Engineer: The target is an AAA+ ATPase domain-containing protein from core chlorophytes, possibly just one domain of it.

Target sequence: MAKRHIFVTGPPGVGKTTLCTAVAADLLRKGLCVTGFHTTEQRDSSGERTGFQVVTMDGKRGELARVKEAGAGPRVGKYLVNVPSFEALALPTLRKGQGLVVIDEVGKMELFSRGFFPAVRAVLDAPGAVVLGSVPVPRSGAAPLREVAEVTSRPDVEVVVVTRENRDRLVGELSDRLSGSLQALAPAQPTEQSA

Starting nanobody, numbered sequentially along the chain: QVQLQESGGGLVQAGGSLRVSCAASGRTSSIYYMAWFRQAPGKEREFLAAMFWDGNPTYGDSVRGRFTISRDYAKNSVDLQLDGLRPEDTAVYYCAALALTPSGTYLSLKYYWGQGTQVTVSS

This is the structural model for those sequences.
Amino acid sequence: MAKRHIFVTGPPGVGKTTLCTAVAADLLRKGLCVTGFHTTEQRDSSGERTGFQVVTMDGKRGELARVKEAGAGPRVGKYLVNVPSFEALALPTLRKGQGLVVIDEVGKMELFSRGFFPAVRAVLDAPGAVVLGSVPVPRSGAAPLREVAEVTSRPDVEVVVVTRENRDRLVGELSDRLSGSLQALAPAQPTEQSA
Amino acid sequence: QVQLQESGGGLVQAGGSLRVSCAASGRTSSIYYMAWFRQAPGKEREFLAAMFWDGNPTYGDSVRGRFTISRDYAKNSVDLQLDGLRPEDTAVYYCAALALTPSGTYLSLKYYWGQGTQVTVSS
Repeated sequence: MAKRHIFVTGPPGVGKTTLCTAVAADLLRKGLCVTGFHTTEQRDSSGERTGFQVVTMDGKRGELARVKEAGAGPRVGKYLVNVPSFEALALPTLRKGQGLVVIDEVGKMELFSRGFFPAVRAVLDAPGAVVLGSVPVPRSGAAPLREVAEVTSRPDVEVVVVTRENRDRLVGELSDRLSGSLQALAPAQPTEQSA
Repeated sequence: QVQLQESGGGLVQAGGSLRVSCAASGRTSSIYYMAWFRQAPGKEREFLAAMFWDGNPTYGDSVRGRFTISRDYAKNSVDLQLDGLRPEDTAVYYCAALALTPSGTYLSLKYYWGQGTQVTVSS
């Protein structure tokens, strides 16, 4: 059997979020349930990156992190992470455990939430769920995240390398694989119901 | 496709040293990096050190300055020198390799793990 869950990886700006959202949109057009969240950059009028947002698959938005010189809380580089905002938006989207669940990204900022990785683990273990997510690309000189190593090590997970050359064709390929995985999980068969 | 075998664990007194080794076989040309982790009973697996195939090491915060990762090209292995050992370093030490694997028209990343080697530090 093909691996049930797919995570994508690749350098920043390669199109991981665009790929995840394009695949999710295709599954929605096929009538499949889609929950979860993705992330986007925020930029000022000069084009400078000022932060990151969480966007739920049903369209709610909130802060993940922002450039801030002072403030209490965890940081990644110059970005202060808004853990309460992330938890309030992202964690509810992971509770259903059915259909396609988008998790973009299992990354350093999101992992400051102590509730996040247990929720990811629960979705990956849920019998009715198929995950499409993203993980950071490995970088020379950077320590690997333990949680990313755990996800990558699962026998039911494939981590696909996205490049500028393959990203457009992957939309169709991943859409077909994920819809097939969801249909294989369905407890009621259309042919048994004489549909 | 990648097989990993750890060796060099054992019993050592506090303040002592050990060298653990990880030999890789199979599709070793596909390895992105090799790493050492450890896991004590009841604890999460902890990153110790990684060696990227371009020769760049990196270290976890808890072991910086005490442990040294190196590559032995003749043995096709990655070693971790464990110095200044303390009883809290007692754990199973695991070798891991992150490798690129062909999958149809694209590449995938996959972790491969060794069986682990026990390190026990007595006080």

Analyst: All structures and outcomes here are computed, and nothing is measured in a lab.

Engineer: In the binder's CDR3, S103 hydrogen-bonds to target E158, while L109 rests against target P138 and V159 and pairs backbones with V159. Would the S103N, L109W variant hurt the binder's predicted grip?

Analyst: Yes, it would sharply weaken predicted binding, leaving no reliable placement on the target. Tryptophan may be too bulky for the leucine's site, but I can't separate the two mutations. The starting design remains the parent sequence.

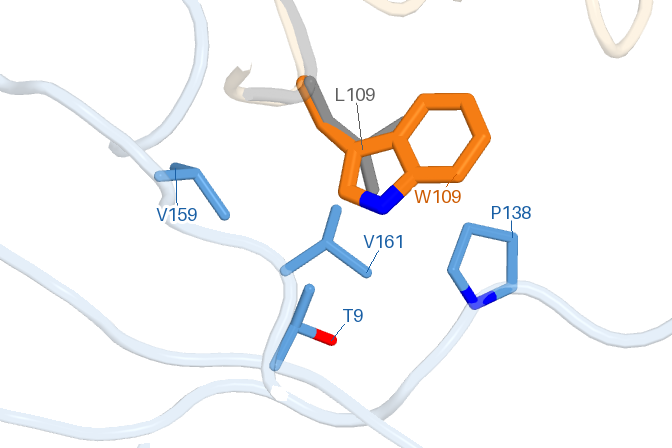
L109W laid onto the earlier pose near target T9, P138, V159 and V161, with the old side chain gray, the new one orange and target residues blue. The close-ups each come from a single predicted structure, whose polar contacts are dashed; some don't hold up in repeat predictions, and the text doesn't count them.

Engineer: Binder L107 touches target V161 and forms a backbone hydrogen bond with it, as L109 does with V159. Does L107G with L109G weaken binding in the model?

Analyst: Yes, predicted binding falls steeply, so neither is kept. The binder finds no dependable position. Glycine can still make backbone bonds, but the pair removes hydrophobic side chains and loosens the loop, which probably undermines its pairing with the target strand.

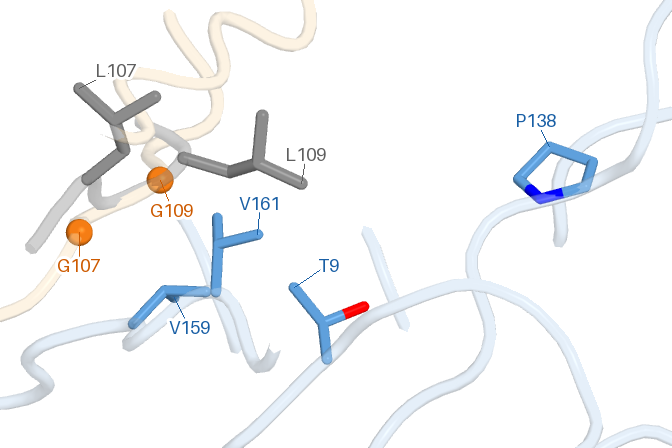
L107G and L109G with target T9, P138, V159 and V161.

Engineer: Binder Y106 lies against target V160 and L170 and hydrogen-bonds to R177. What does Y106R do to the predicted strength of the complex?

Analyst: It weakens it greatly, and the tyrosine stays. No convincing complex emerges. Arginine would replace an aromatic ring on a hydrophobic patch and bring positive charge near target R177, both plausible penalties.

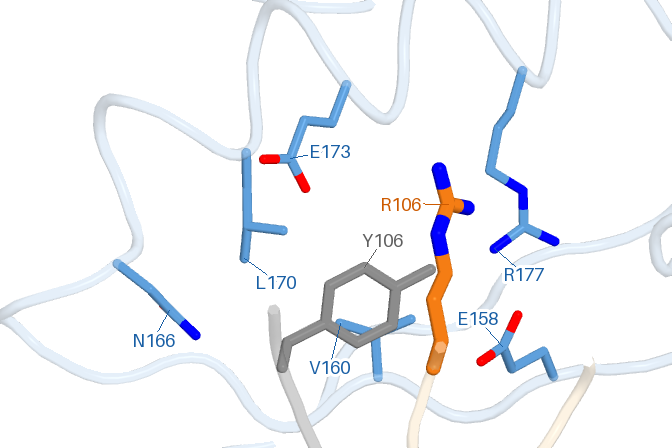
Y106R laid onto the earlier pose among target E158, V160, N166, L170, E173 and R177.

Engineer: I'm planning to introduce P57T in the binder's CDR2, where the proline has no consistent target contact. What happens to predicted binding?

Analyst: It increases, and this variant becomes the parent sequence. T57 only grazes target G141, while binder F52 gains contact with that glycine. Removing proline's backbone constraint may let CDR2 settle better against the target loop.

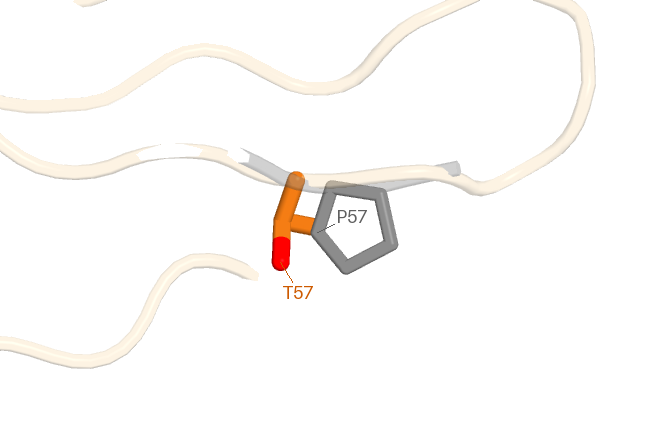
P57T, with no target residue close enough to be drawn.

Engineer: Binder F52 covers target R139, S140 and G141, and binder S108 touches and hydrogen-bonds to target E158. If F52D and S108L went in, would the modelled complex be more or less stable?

Analyst: More stable, by prediction, so both join the parent sequence. D52 skims target G141, A142 and A143, and L108 lies against E158 and V160. The pose shifts: binder F37 reaches target S153, binder F47 trades A143 for R146 and A149, and binder E44 loses its salt bridge to R146 but also its proximity to the like-charged E150. Leucine's cover of V160 may help, though neither mutation can take the credit alone.

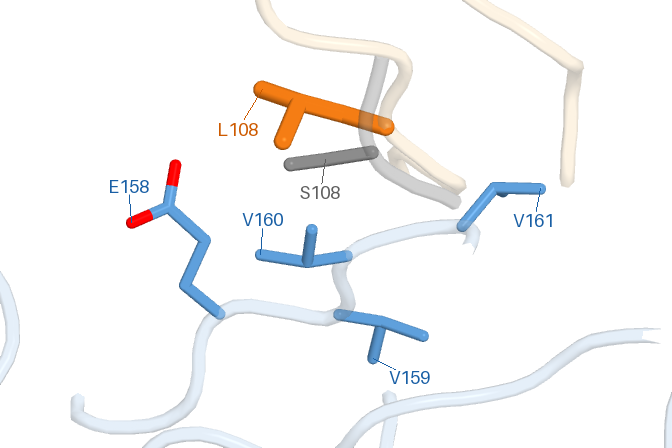
S108L with target E158, V159, V160 and V161.

Engineer: Binder L109 now nestles among target T9, P138, V159 and V161, still pairing backbones with V159. Is L109E tolerated without loss of predicted affinity?

Analyst: No, the predicted loss is large and the mutation is dropped. The binding position becomes uncertain. Burying a carboxylate in this mostly nonpolar site would cost it its surrounding water with little compensation, which is the likely cause.

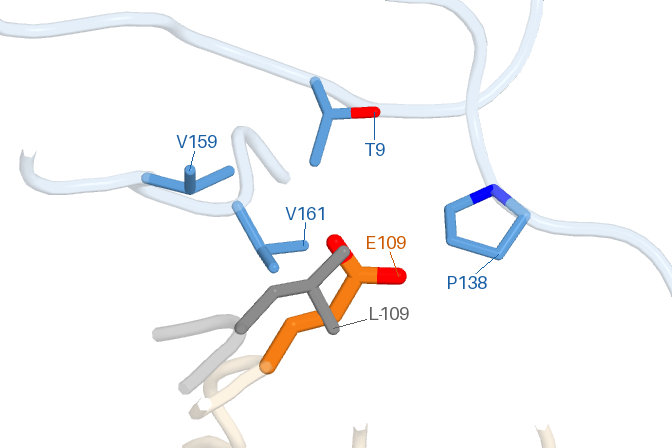
L109E laid onto the earlier pose near target T9, P138, V159 and V161.

Engineer: Y33 in the binder's CDR1 leans on target P144, and binder L108 on target E158 and V160. Would the Y33E, L108I variant hurt the modelled grip?

Analyst: Yes, it would weaken it severely in the prediction, so the parent sequence stands. There is no trustworthy pose to inspect. Glutamate is a poor substitute for an aromatic ring against proline, and isoleucine branches closer to the backbone than leucine. This pair can't tell us which matters.

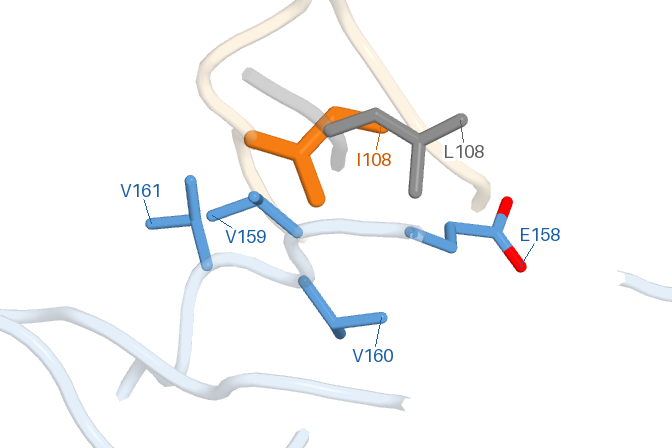
L108I laid onto the earlier pose beside target E158, V159, V160 and V161.

Engineer: Binder L107 still has its side-chain contact and backbone bond with target V161. Does L107P weaken predicted binding?

Analyst: Yes, by a wide margin, and we keep leucine. P107 retains both interactions, and binder Y106 gains contact with target V160. However, binder L109 loses target T9, binder Y111 loses its hydrogen bond to T152, and binder W113 leaves S153. Proline's rigid ring may distort the rest of CDR3.

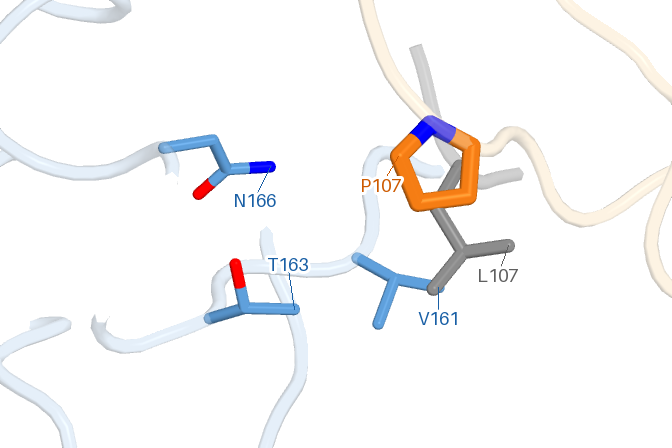
L107P with target V161, T163 and N166.

Engineer: Binder Y111 sits against target T152 and S153, hydrogen-bonding to T152, and binder Y33 still meets target P144. What does Y33E with Y111N do to the computed strength of the complex?

Analyst: It weakens it drastically, and neither is carried forward. The model can't settle on a placement. Losing aromatic surface at both sites is a plausible reason, but Y33E also appears in the previous such pair, so Y111N can't be judged separately.

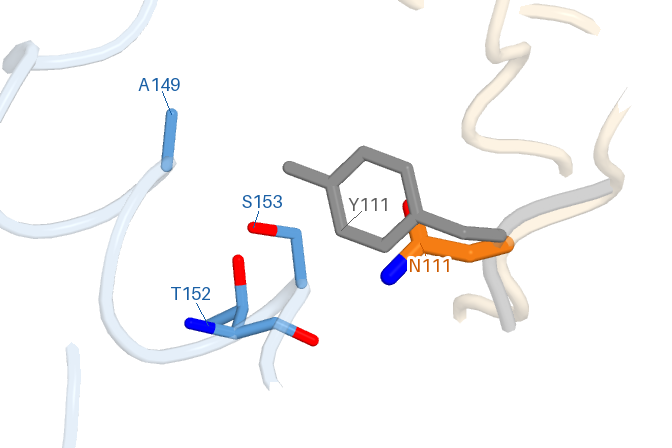
Y111N laid onto the earlier pose near target A149, T152 and S153.

Engineer: I'm planning to introduce Y111W alone, replacing that same tyrosine against target T152 and S153. What happens to binding in the model?

Analyst: Predicted binding increases, making this the new parent sequence. W111 keeps those contacts, including the T152 hydrogen bond, and adds target A149. The broader ring probably covers this helix of small side chains better. Elsewhere, binder Y33 gains target P138, and binder D52 hydrogen-bonds to the backbone of target G141.

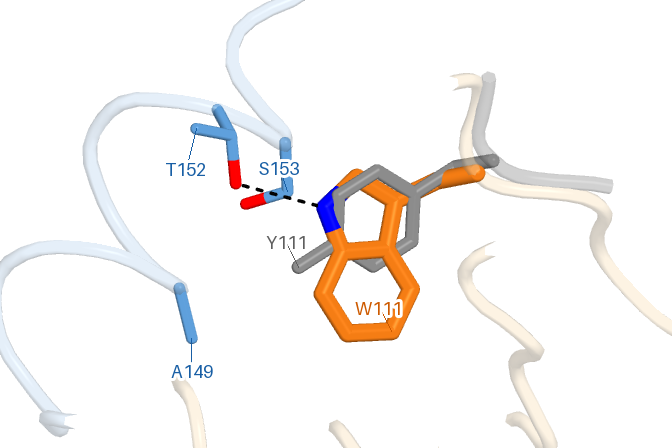
Y111W with target A149, T152 and S153.

Engineer: Binder D52 now hydrogen-bonds to the backbone of target G141 and A142, and binder L108 contacts target E158 and V160. With D52L and L108S, would the predicted complex be more or less stable?

Analyst: Much less stable, as modelled, so both are discarded. L52 only brushes target R139, A142 and P144. S108 hydrogen-bonds to target E158 and the V159 backbone, and binder Y106 bonds to E158 and R177. These polar gains apparently don't make up for losing the aspartate's bonds, the leucine's hydrophobic contact, or both.

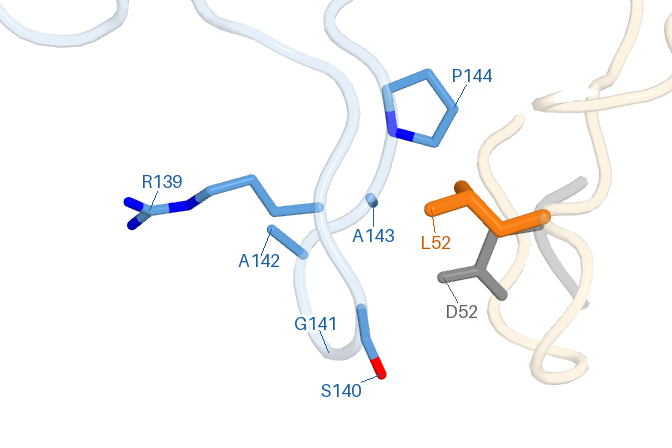
D52L along the target loop from R139 to P144.

Engineer: Binder W111 spans target A149, T152 and S153, with a hydrogen bond to T152. Is W111Q tolerated without loss of predicted affinity?

Analyst: No, predicted affinity drops, and tryptophan stays. Q111 touches only target S153. Binder D52 also loses its bonds to the target backbone, although binder Y106 gains target E173. A narrow, flexible side chain seems unable to cover the helix as a ring does.

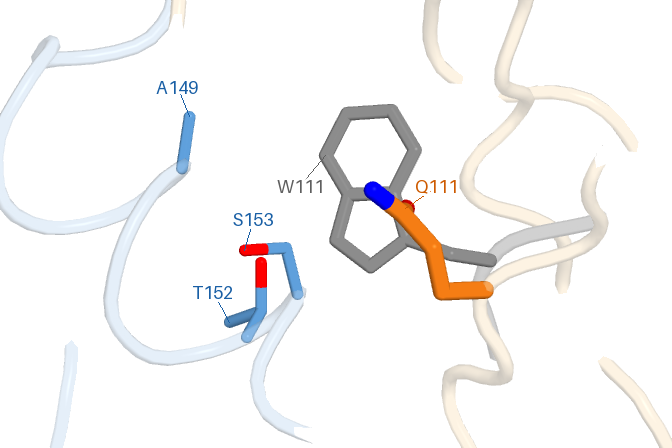
W111Q with target A149, T152 and S153.

Engineer: Back to binder L108, against target E158 and V160. Would L108I by itself hurt the predicted grip?

Analyst: No, predicted binding should hold steady, and with no clear gain the parent sequence keeps leucine. I108 holds both contacts and adds target V159, while binder Y106 hydrogen-bonds to target E158 and R177. A similarly sized hydrophobic residue seems to serve equally well. That points to Y33E in the earlier Y33E, L108I loss, though the parent sequence has since changed.

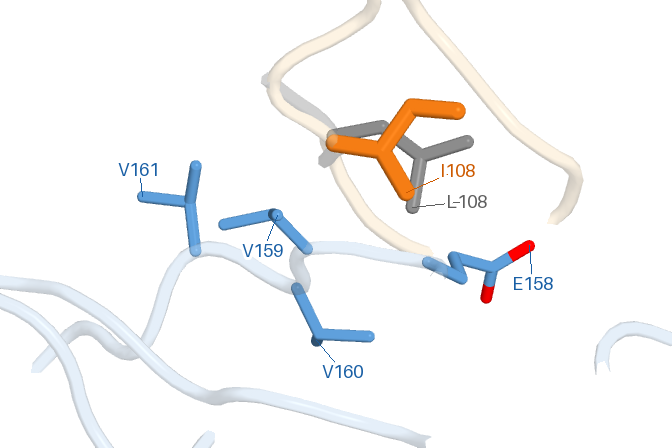
L108I with target E158, V159, V160 and V161.

Engineer: Binder Y33 now rests on both target P138 and P144. Does Y33P weaken binding in the prediction?

Analyst: Yes, the predicted drop is large, so it isn't adopted. P33 meets target G141 and A142 instead. Binder Y32 loses target P138, binder A50 loses P144, and binder D52 swaps its backbone bond with G141 for one with A143. New contacts from binder D61 to target R146 and binder Y106 to E173 don't compensate. The tyrosine ring likely helps hold the target loop in register.

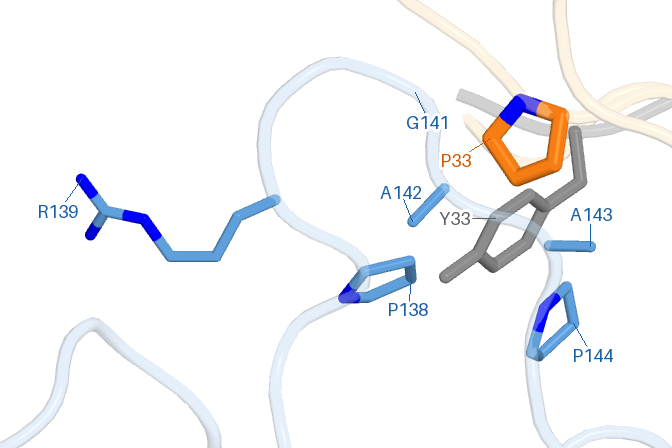
Y33P beside target P138, R139 and G141 through P144.

Engineer: Binder Y32 touches target P138, while binder Y59 has only a glancing contact with target R146. What does Y32K with Y59K do to the predicted strength of the complex?

Analyst: Nothing notable in the prediction, and the parent sequence is unchanged. K32 still touches P138, perhaps through its hydrocarbon stem, and K59 makes no lasting contact. Binder E44 gains a salt bridge to target R121, and binder Y106 reaches target E173. Neither replaced ring appears essential.

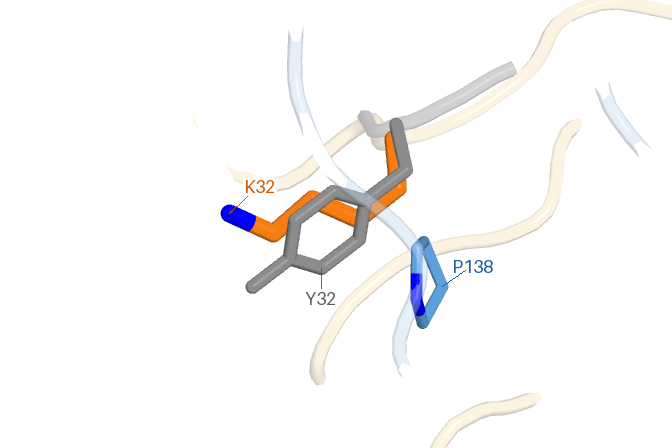
Y32K with target P138.

Engineer: I'm planning to introduce L108W, where the binder's leucine lies over target E158 and V160. What happens to predicted binding?

Analyst: It decreases sharply, so leucine stays. W108 contacts the same residues and binder Y106 gains target E173, but binder L109 loses target T9. The bulky ring may nudge its neighbor out of place, though these small contact changes don't fully explain so large a loss.

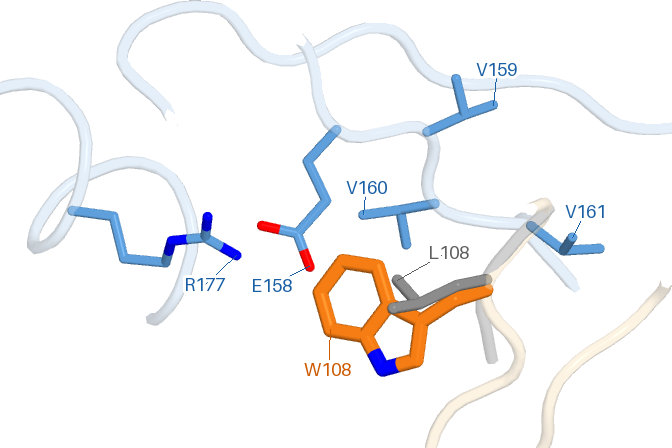
L108W with target E158, V159, V160, V161 and R177.

Engineer: Which design comes out best overall?

Analyst: The one carrying F52D, P57T, S108L and Y111W. Its predicted binding is far better than the starting design's, and its interface is modelled with confidence.

Final sequence: QVQLQESGGGLVQAGGSLRVSCAASGRTSSIYYMAWFRQAPGKEREFLAAMDWDGNTTYGDSVRGRFTISRDYAKNSVDLQLDGLRPEDTAVYYCAALALTPSGTYLLLKWYWGQGTQVTVSS

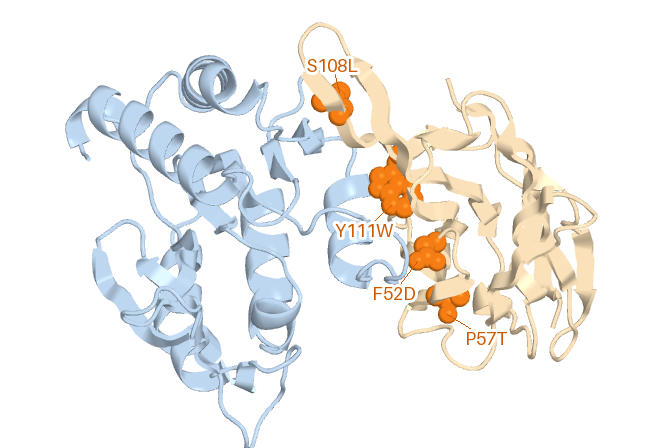
The final complex, with the target pale blue, the binder pale orange and side chains that differ from the start as orange spheres.

Engineer: What does this target want from a binder?

Analyst: The predictions favor a CDR3 that pairs with the target strand at V159 and V161, using leucines at binder 107 and 109. They favor leucine or isoleucine at binder 108, tyrosine at 106 against target V160 and R177, and a broad aromatic at 111, preferably tryptophan, over target A149, T152 and S153.

Along the target loop from P138 to P144, they favor binder Y33 against the prolines and threonine over proline at binder 57. Binder D52 suits the loop's exposed backbone, though its contribution is never isolated. Binder 32 and 59 look more forgiving.

On the binder, the predictions argue against proline at 33 or 107, arginine at 106, tryptophan at 108, glutamate at 109, glutamine at 111, and glycines at 107 and 109 together.